# Designing a minibinder against the translationally-controlled tumor protein homolog

The target was the translationally-controlled tumor protein homolog from Dikarya.

Target sequence: MKLYKDILTGDDVFTDANPIQLVDDIAYEVDCAMITIGSVNVDTGANASAEEAEEGVDDQAVQVNNVVDSCKLQPTNFDKKSYLTYLKGYMKAVKKELESTNPGRVEGFEKGAAAFAKKIVNNFKNYEFYTTESMNPDGIVLLLNYREDGVTPFFTVWKDGLKEEKL

Starting binder sequence: SAYLRALYPANVRSARRRYRKYLRLYRRLVRAGRAGSELGRYAARRLRDIVRWARRMRRTYLKRMQ

All structures and binding changes described here were predicted by a computational model, not measured.

## 1. R52T

For R52T, the model returned essentially unaltered binding. In the binder's second helix, R52 had formed a salt bridge with target E133 while lying near the positive charge of target K72. Removing an attraction and a repulsion together may have evened out, but the mutant could not be placed reliably. The starting sequence remained the working design.

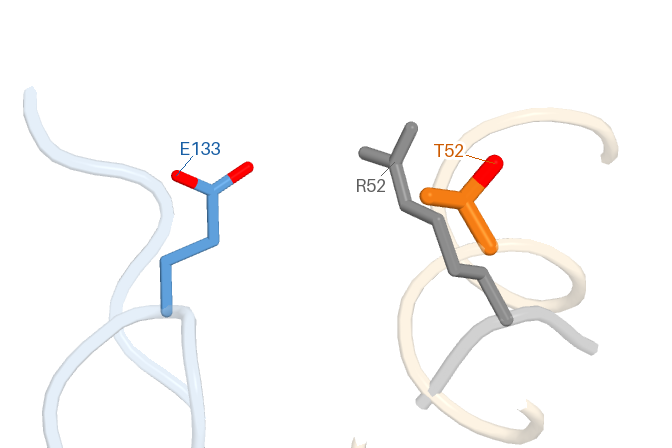
Binder mutation R52T with target E133, showing the old side chain in gray, the new one in orange and the target in blue. Dashes in these pictures mark polar contacts in a single prediction; the discussion ignores those that don't recur across predictions.

## 2. L25N/R34K

Grafting L25N/R34K onto the working design loosened its predicted grip. Binder L25, in the first helix, had grazed target V57, D58 and V62, and binder R34, in the loop, had hydrogen-bonded to the backbone of target D59. The mutant's pose was uncertain, so its contacts could not explain the loss. Neither mutation was kept.

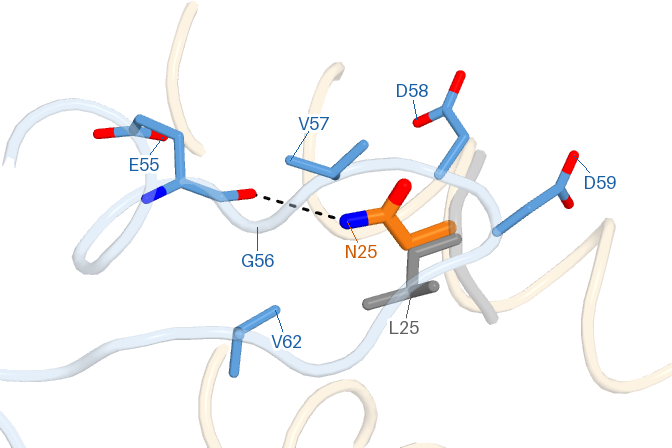
Binder mutation L25N with target V57, D58, D59 and V62.

## 3. L7N/N11S/E38I

Mutant L7N/N11S/E38I was classified as reducing predicted affinity and was dropped. Binder L7 had packed against target N77, F78 and S82, and binder N11 had hydrogen-bonded to target T76 and N77. In the second helix, binder E38 had met target I37 and the G38 backbone. A polar residue beside the target's F78 ring, or a serine too short to bond, could have been costly, but no dependable pose confirmed either idea.

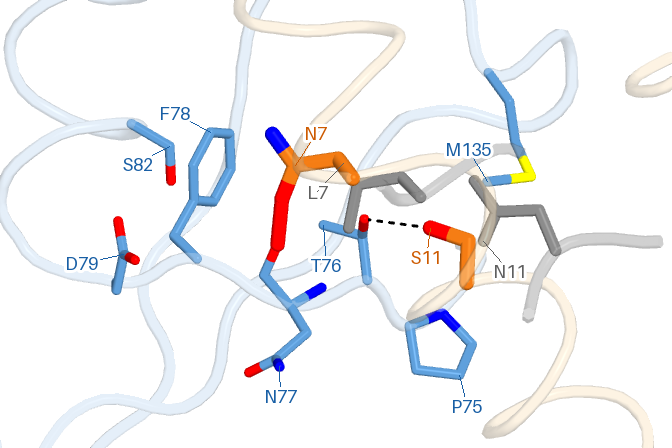
Binder mutations L7N/N11S with target T76, N77, F78 and S82.

## 4. R34Q

With R34Q, the modelled complex stayed about as strong as before, and the mutation was not adopted. Whether glutamine preserved the binder loop's hydrogen bond to the target D59 backbone was unresolved, though arginine itself appeared dispensable there.

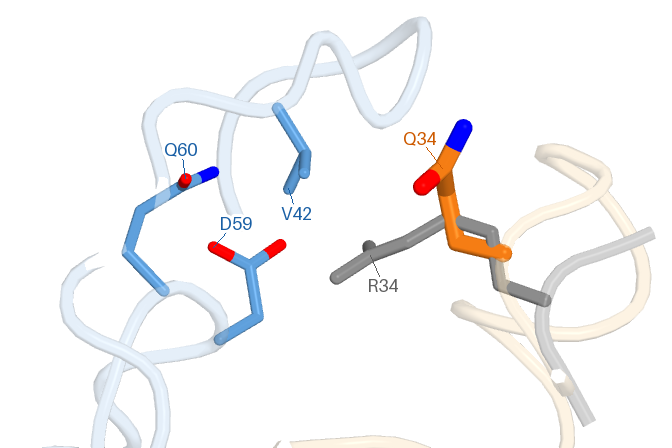
Binder mutation R34Q with target V42, D59 and Q60.

## 5. E38V/R56L

The model's output for E38V/R56L was roughly unchanged binding, so the working design stood. Binder V38 lost the contacts with target I37 and G38, and binder L56 lost those with target S134 and the E133 backbone. Possibly in compensation, binder A10 gained a backbone hydrogen bond to target N77, and binder M57 settled against target M135.

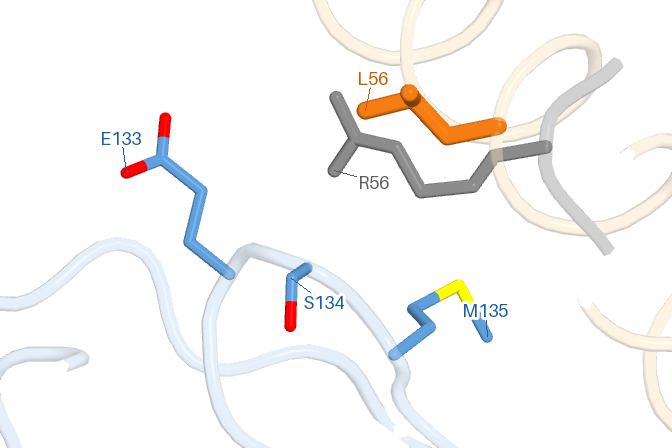
Binder mutation R56L with target E133, S134 and M135.

## 6. L7I/A32Q

Adding L7I/A32Q to the working design greatly improved its predicted grip, and both first-helix mutations were carried forward. Binder I7 stayed against target N77 and F78 but left S82, while binder Q32 only brushed target D59, where alanine had made no lasting contact.

Elsewhere, binder Y3 gained packing with target F78 and P137, and binder R56 with target M135, although binder R45 lost its salt bridge to target D69. The β-branched isoleucine may have let the helix seat better around target F78, but neither mutation was tested alone.

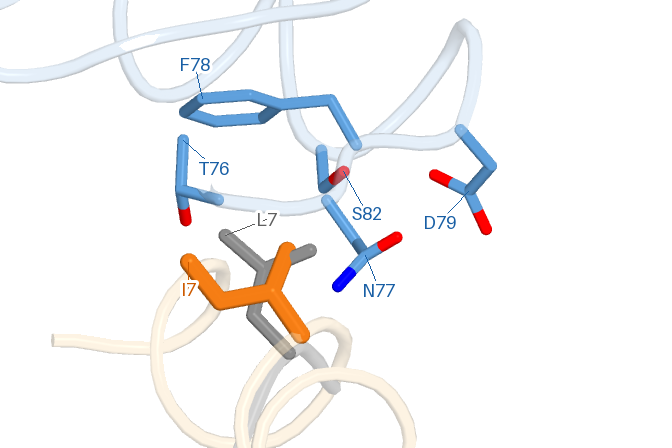
Binder mutation L7I with target N77, F78 and S82.

## 7. T60N

Mutant T60N was classed as affinity-neutral in the prediction and was not taken up. Binder T60, late in the second helix, had no stable contact in this working design. The asparagine amide reached the backbone of target S134, but binder Y3 came off target P137, perhaps cancelling the value of the new hydrogen bond.

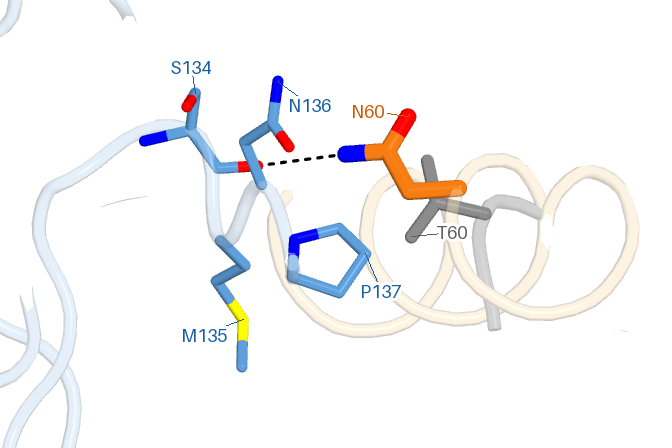
Binder mutation T60N with target S134, M135, N136 and P137.

## 8. N11D

Owing to N11D, the predicted complex strengthened, and this mutant became the working design. Binder D11 kept asparagine's hydrogen bonds to target T76 and N77, including the N77 backbone, and added packing against T76. Binder Y3 lost contact with target P137. Aspartate has nearly the same shape as asparagine, so its charged group may have accepted stronger hydrogen bonds in the same space.

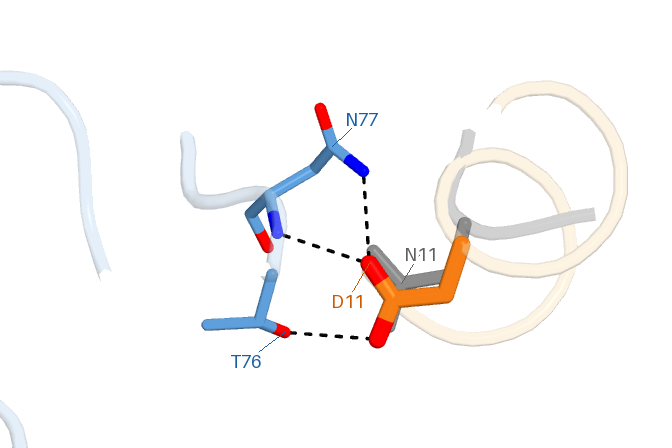
Binder mutation N11D with target T76 and N77.

## 9. L29R/E38S/Y42W

For L29R/E38S/Y42W, the model predicted impaired binding, and the set was discarded. Binder R29 made a salt bridge to target D59 where leucine had been unengaged. Binder W42 retained tyrosine's packing on target I37, V62 and V64 and hydrogen-bonded to target D69, which also paired with binder R46.

However, the short binder S38 only skimmed target I37 and G38, and binder R34 lost a hydrogen bond to target Q60. These contacts did not clearly account for the decline.

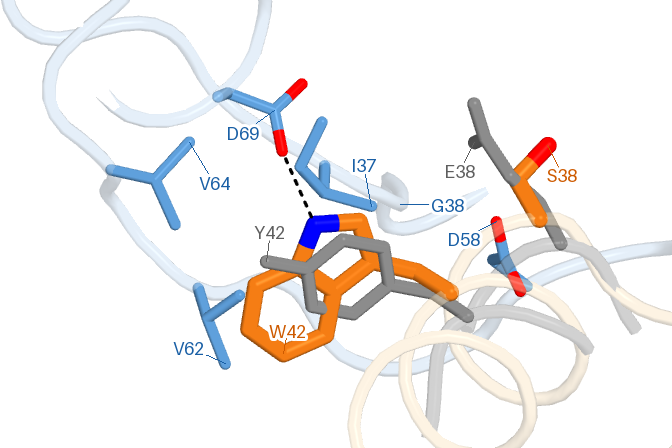
Binder mutations Y42W/E38S with target I37, G38, V62, V64 and D69.

## 10. M57A/T60N

Grafting M57A/T60N onto the working design sharply loosened its computed grip, and the pair was rejected. Binder M57 had lacked a consistent contact, and A57 scarcely reached target M135. Binder N60 packed on target P137, as threonine had here, and bonded to the M135 backbone.

Binder Y61 and R64 both left target P137, although binder Y3 regained it. Since T60N alone had been neutral on an earlier design, losing methionine's bulk may have unsettled this end of the second helix.

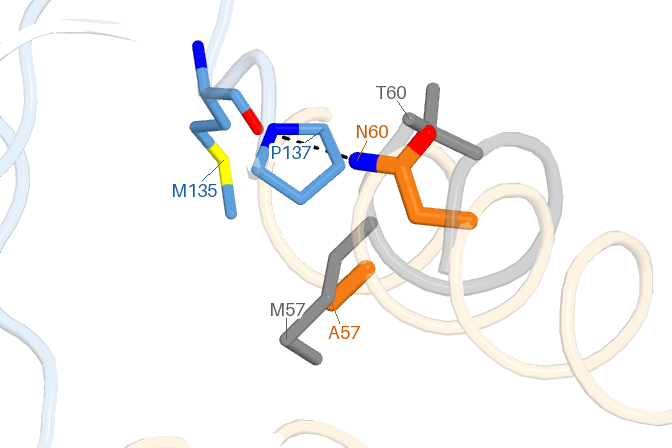
Binder mutations T60N/M57A with target M135 and P137.

## 11. I7L/D11E

Mutant I7L/D11E was classified as strongly reducing predicted affinity and was set aside. Binder L7 recovered its contact with target S82. Binder E11 still engaged target T76 and the N77 backbone but lost aspartate's other hydrogen bond to N77. Binder A10, R34 and Y61 also lost interactions with target N77, Q60 and P137, respectively. Glutamate was plausibly too long for the site, though undoing L7I could also have contributed.

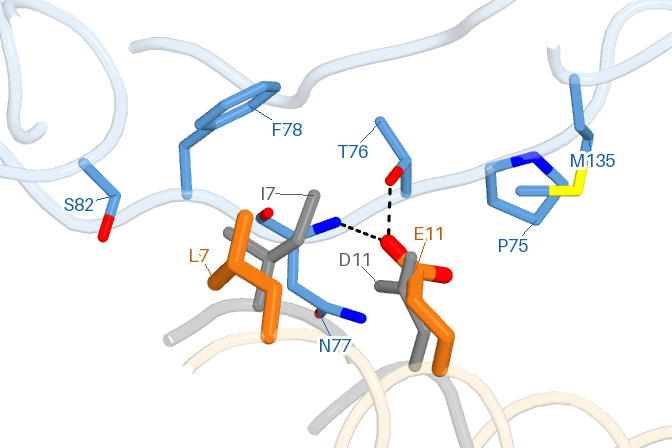
Binder mutations D11E/I7L with target T76, N77, F78 and S82.

## 12. A10G

Owing to A10G, the modelled complex weakened greatly, so alanine stayed. Binder A10 had rested against target N77 and made a backbone hydrogen bond to it, whereas glycine hardly touched it. Binder M57 gained target M135, and binder R34 lost target Q60. The alanine methyl group probably served both to pack against the target and to stabilize the first helix.

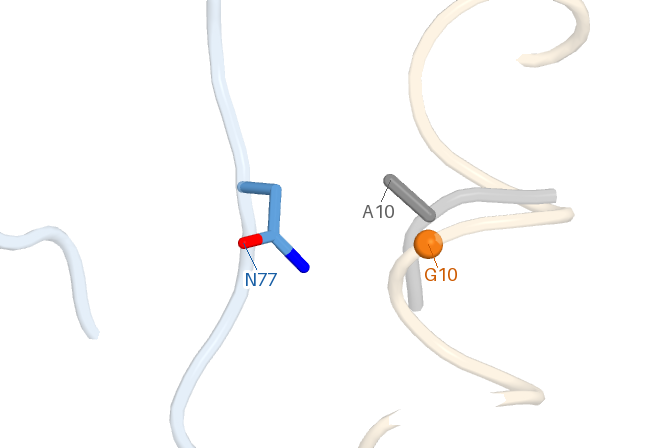
Binder mutation A10G with target N77.

## 13. T60Y

The model's output for T60Y was impaired binding, and the mutation was not kept. Binder Y60 spread over target M135, N136 and P137, where threonine had met only P137. Binder Y61 and R64 lost their packing on that proline, suggesting that the large ring gained its contacts at its neighbors' expense.

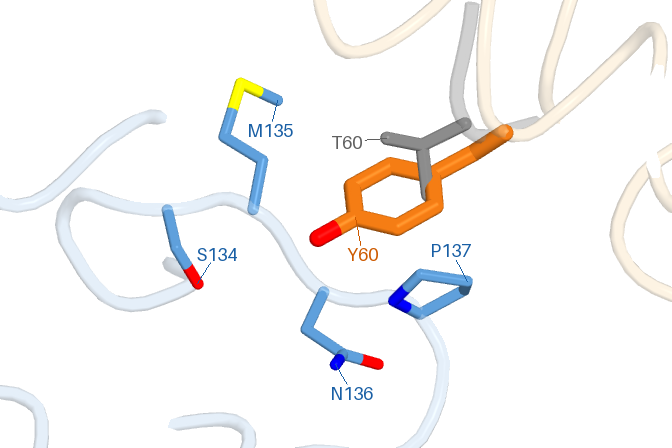
Binder mutation T60Y with target S134, M135, N136 and P137.

## 14. A15F/A35P/M57A

Introducing A15F/A35P/M57A greatly tightened the working design's predicted grip, and all three were carried forward. None of the original residues had held a steady target contact. Binder F15 now packed on target M135 from the first helix, binder A57 lightly touched the same methionine, and P35 in the binder's loop remained unengaged.

Binder Y42 and R46 gained polar contacts with target D69, while binder A10, Y42 and W53 gave up interactions with target N77, V62 and M135, respectively. Aromatic rings pack well against methionine, and F15 may have filled space opened by M57A. That would fit the poor result of M57A/T60N, which lacked the ring, but no mutation here was isolated.

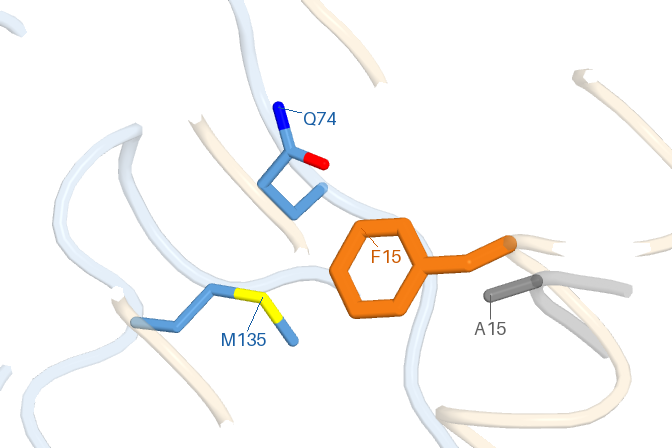
Binder mutation A15F with target Q74 and M135.

## 15. R46Y/T60N

Mutant R46Y/T60N was predicted to be affinity-enhancing and became the working design. Binder Y46 gave up the salt bridge to target D69 without finding another partner. Binder N60 exchanged packing on target P137 for packing on N136 and a hydrogen bond to the S134 backbone.

Binder A57 also closed onto target M135, and binder R52 no longer lay near the like charge of target K72. Given its earlier results, any benefit from T60N probably depended on its surroundings, and it could not be separated from R46Y.

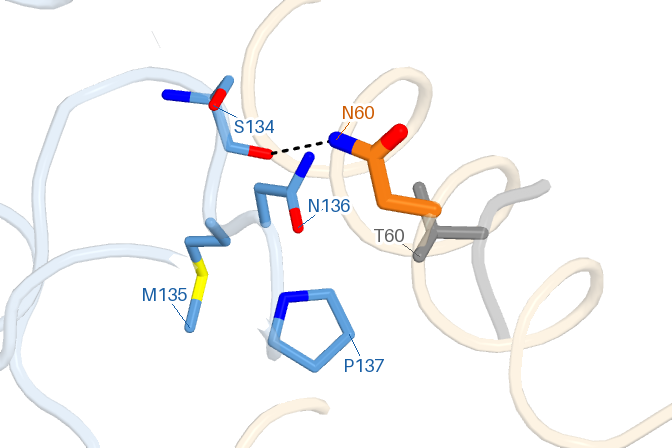
Binder mutation T60N with target S134, M135, N136 and P137.

## 16. R56Q/Y61E/R64K

With R56Q/Y61E/R64K, the computed complex became far weaker, and the set was dropped. Binder Q56 kept little of arginine's contact with target S134, and binder E61 lost tyrosine's faint touch on target T76 and M135. Binder K64 still packed on target P137 but no longer formed a salt bridge with D138.

The binder also shifted, taking its Y3 off target S82, T85 and Y86. A less positive second helix may have suited the region around target E133 and D138 poorly.

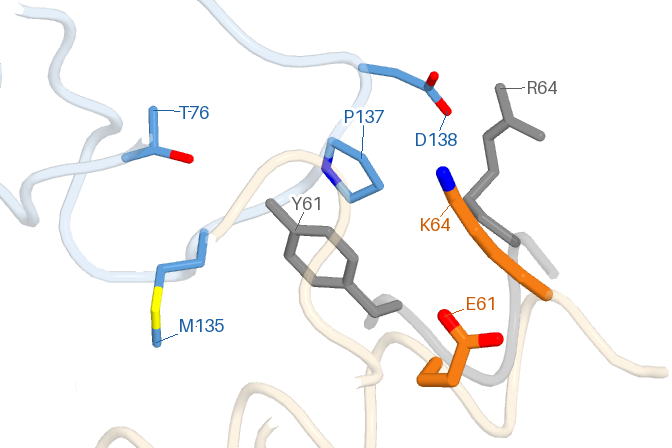
Binder mutations R64K/Y61E with target T76, M135, P137 and D138.

## 17. R52I/Y61W

For R52I/Y61W, the model returned about the same binding, and the working design was retained. Binder I52 lost the salt bridge to target E133, which, as with R52T, seemed to matter little. Binder W61 merely traded tyrosine's marginal contact with target T76 and M135 for a marginal one with P137.

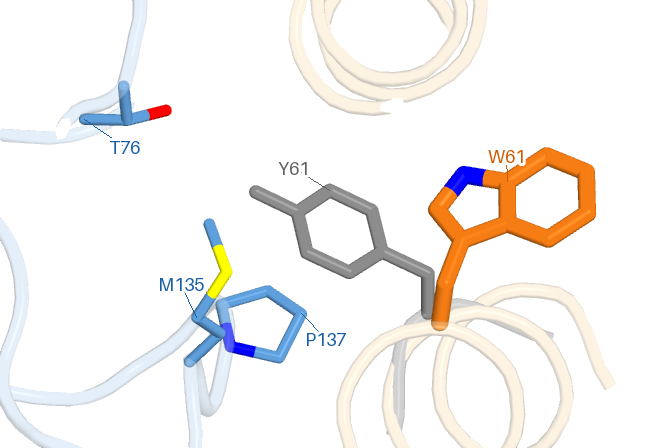
Binder mutation Y61W with target T76, M135 and P137.

## 18. Y22L/R64N

Grafting Y22L/R64N onto the working design greatly loosened its predicted grip, and neither mutation was kept. Binder Y22 had only brushed target V62 and V64, whereas binder R64 had packed on target P137 and D138 and formed a salt bridge with the latter. Short, neutral asparagine was the likelier cause, but the mutant's pose was unreliable and Y22L could not be excluded.

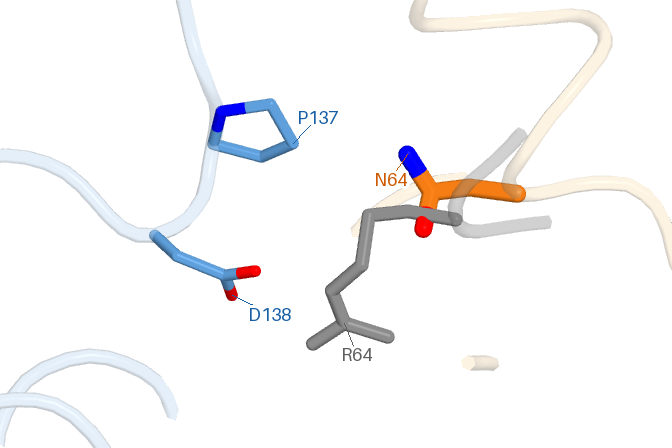
Binder mutation R64N with target P137 and D138, the mutant laid onto the working design's pose.

## Final design

The best design was mutant 15, which carried L7I/N11D/A15F/A32Q/A35P/R46Y/M57A/T60N. It was predicted to bind far better than the starting binder, with a confidently modelled interface.

Final binder sequence: SAYLRAIYPADVRSFRRRYRKYLRLYRRLVRQGRPGSELGRYAARYLRDIVRWARRARRNYLKRMQ

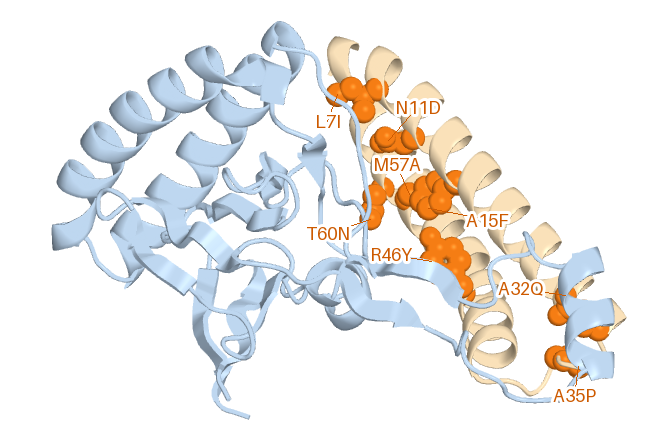
The final complex, with the target in pale blue, the binder in pale orange and side chains that differ from the start as orange spheres.

## What this target wants from a binder

On the binder's first helix, the predictions favored a close fit to target T76, N77 and F78. Single mutations supported aspartate at binder position 11 for hydrogen bonding and alanine over glycine at 10. Combined mutations supported isoleucine at 7, and an aromatic residue at 15 with a small one at 57 around target M135. Binder Y3 on target S82, T85 and Y86, binder L4 on target P137 and binder R18 on target Q74 and P75 completed this face but were never varied.

On the second helix, the predictions favored a long, positive R64 against target P137 and D138, although it was never replaced alone. Asparagine at binder position 60 suited the target S134 backbone in the final context. Binder E38, L39 and Y42 covered target I37, and binder W53 lay against target K72, Q74 and E133. The salt bridges from binder positions 46 and 52 appeared expendable.

The predictions disfavored glycine at binder position 10 and a bulky tyrosine at 60. They also disfavored combinations that lengthened or shortened residue 11, replaced R64, or shrank residue 57 without the ring at 15.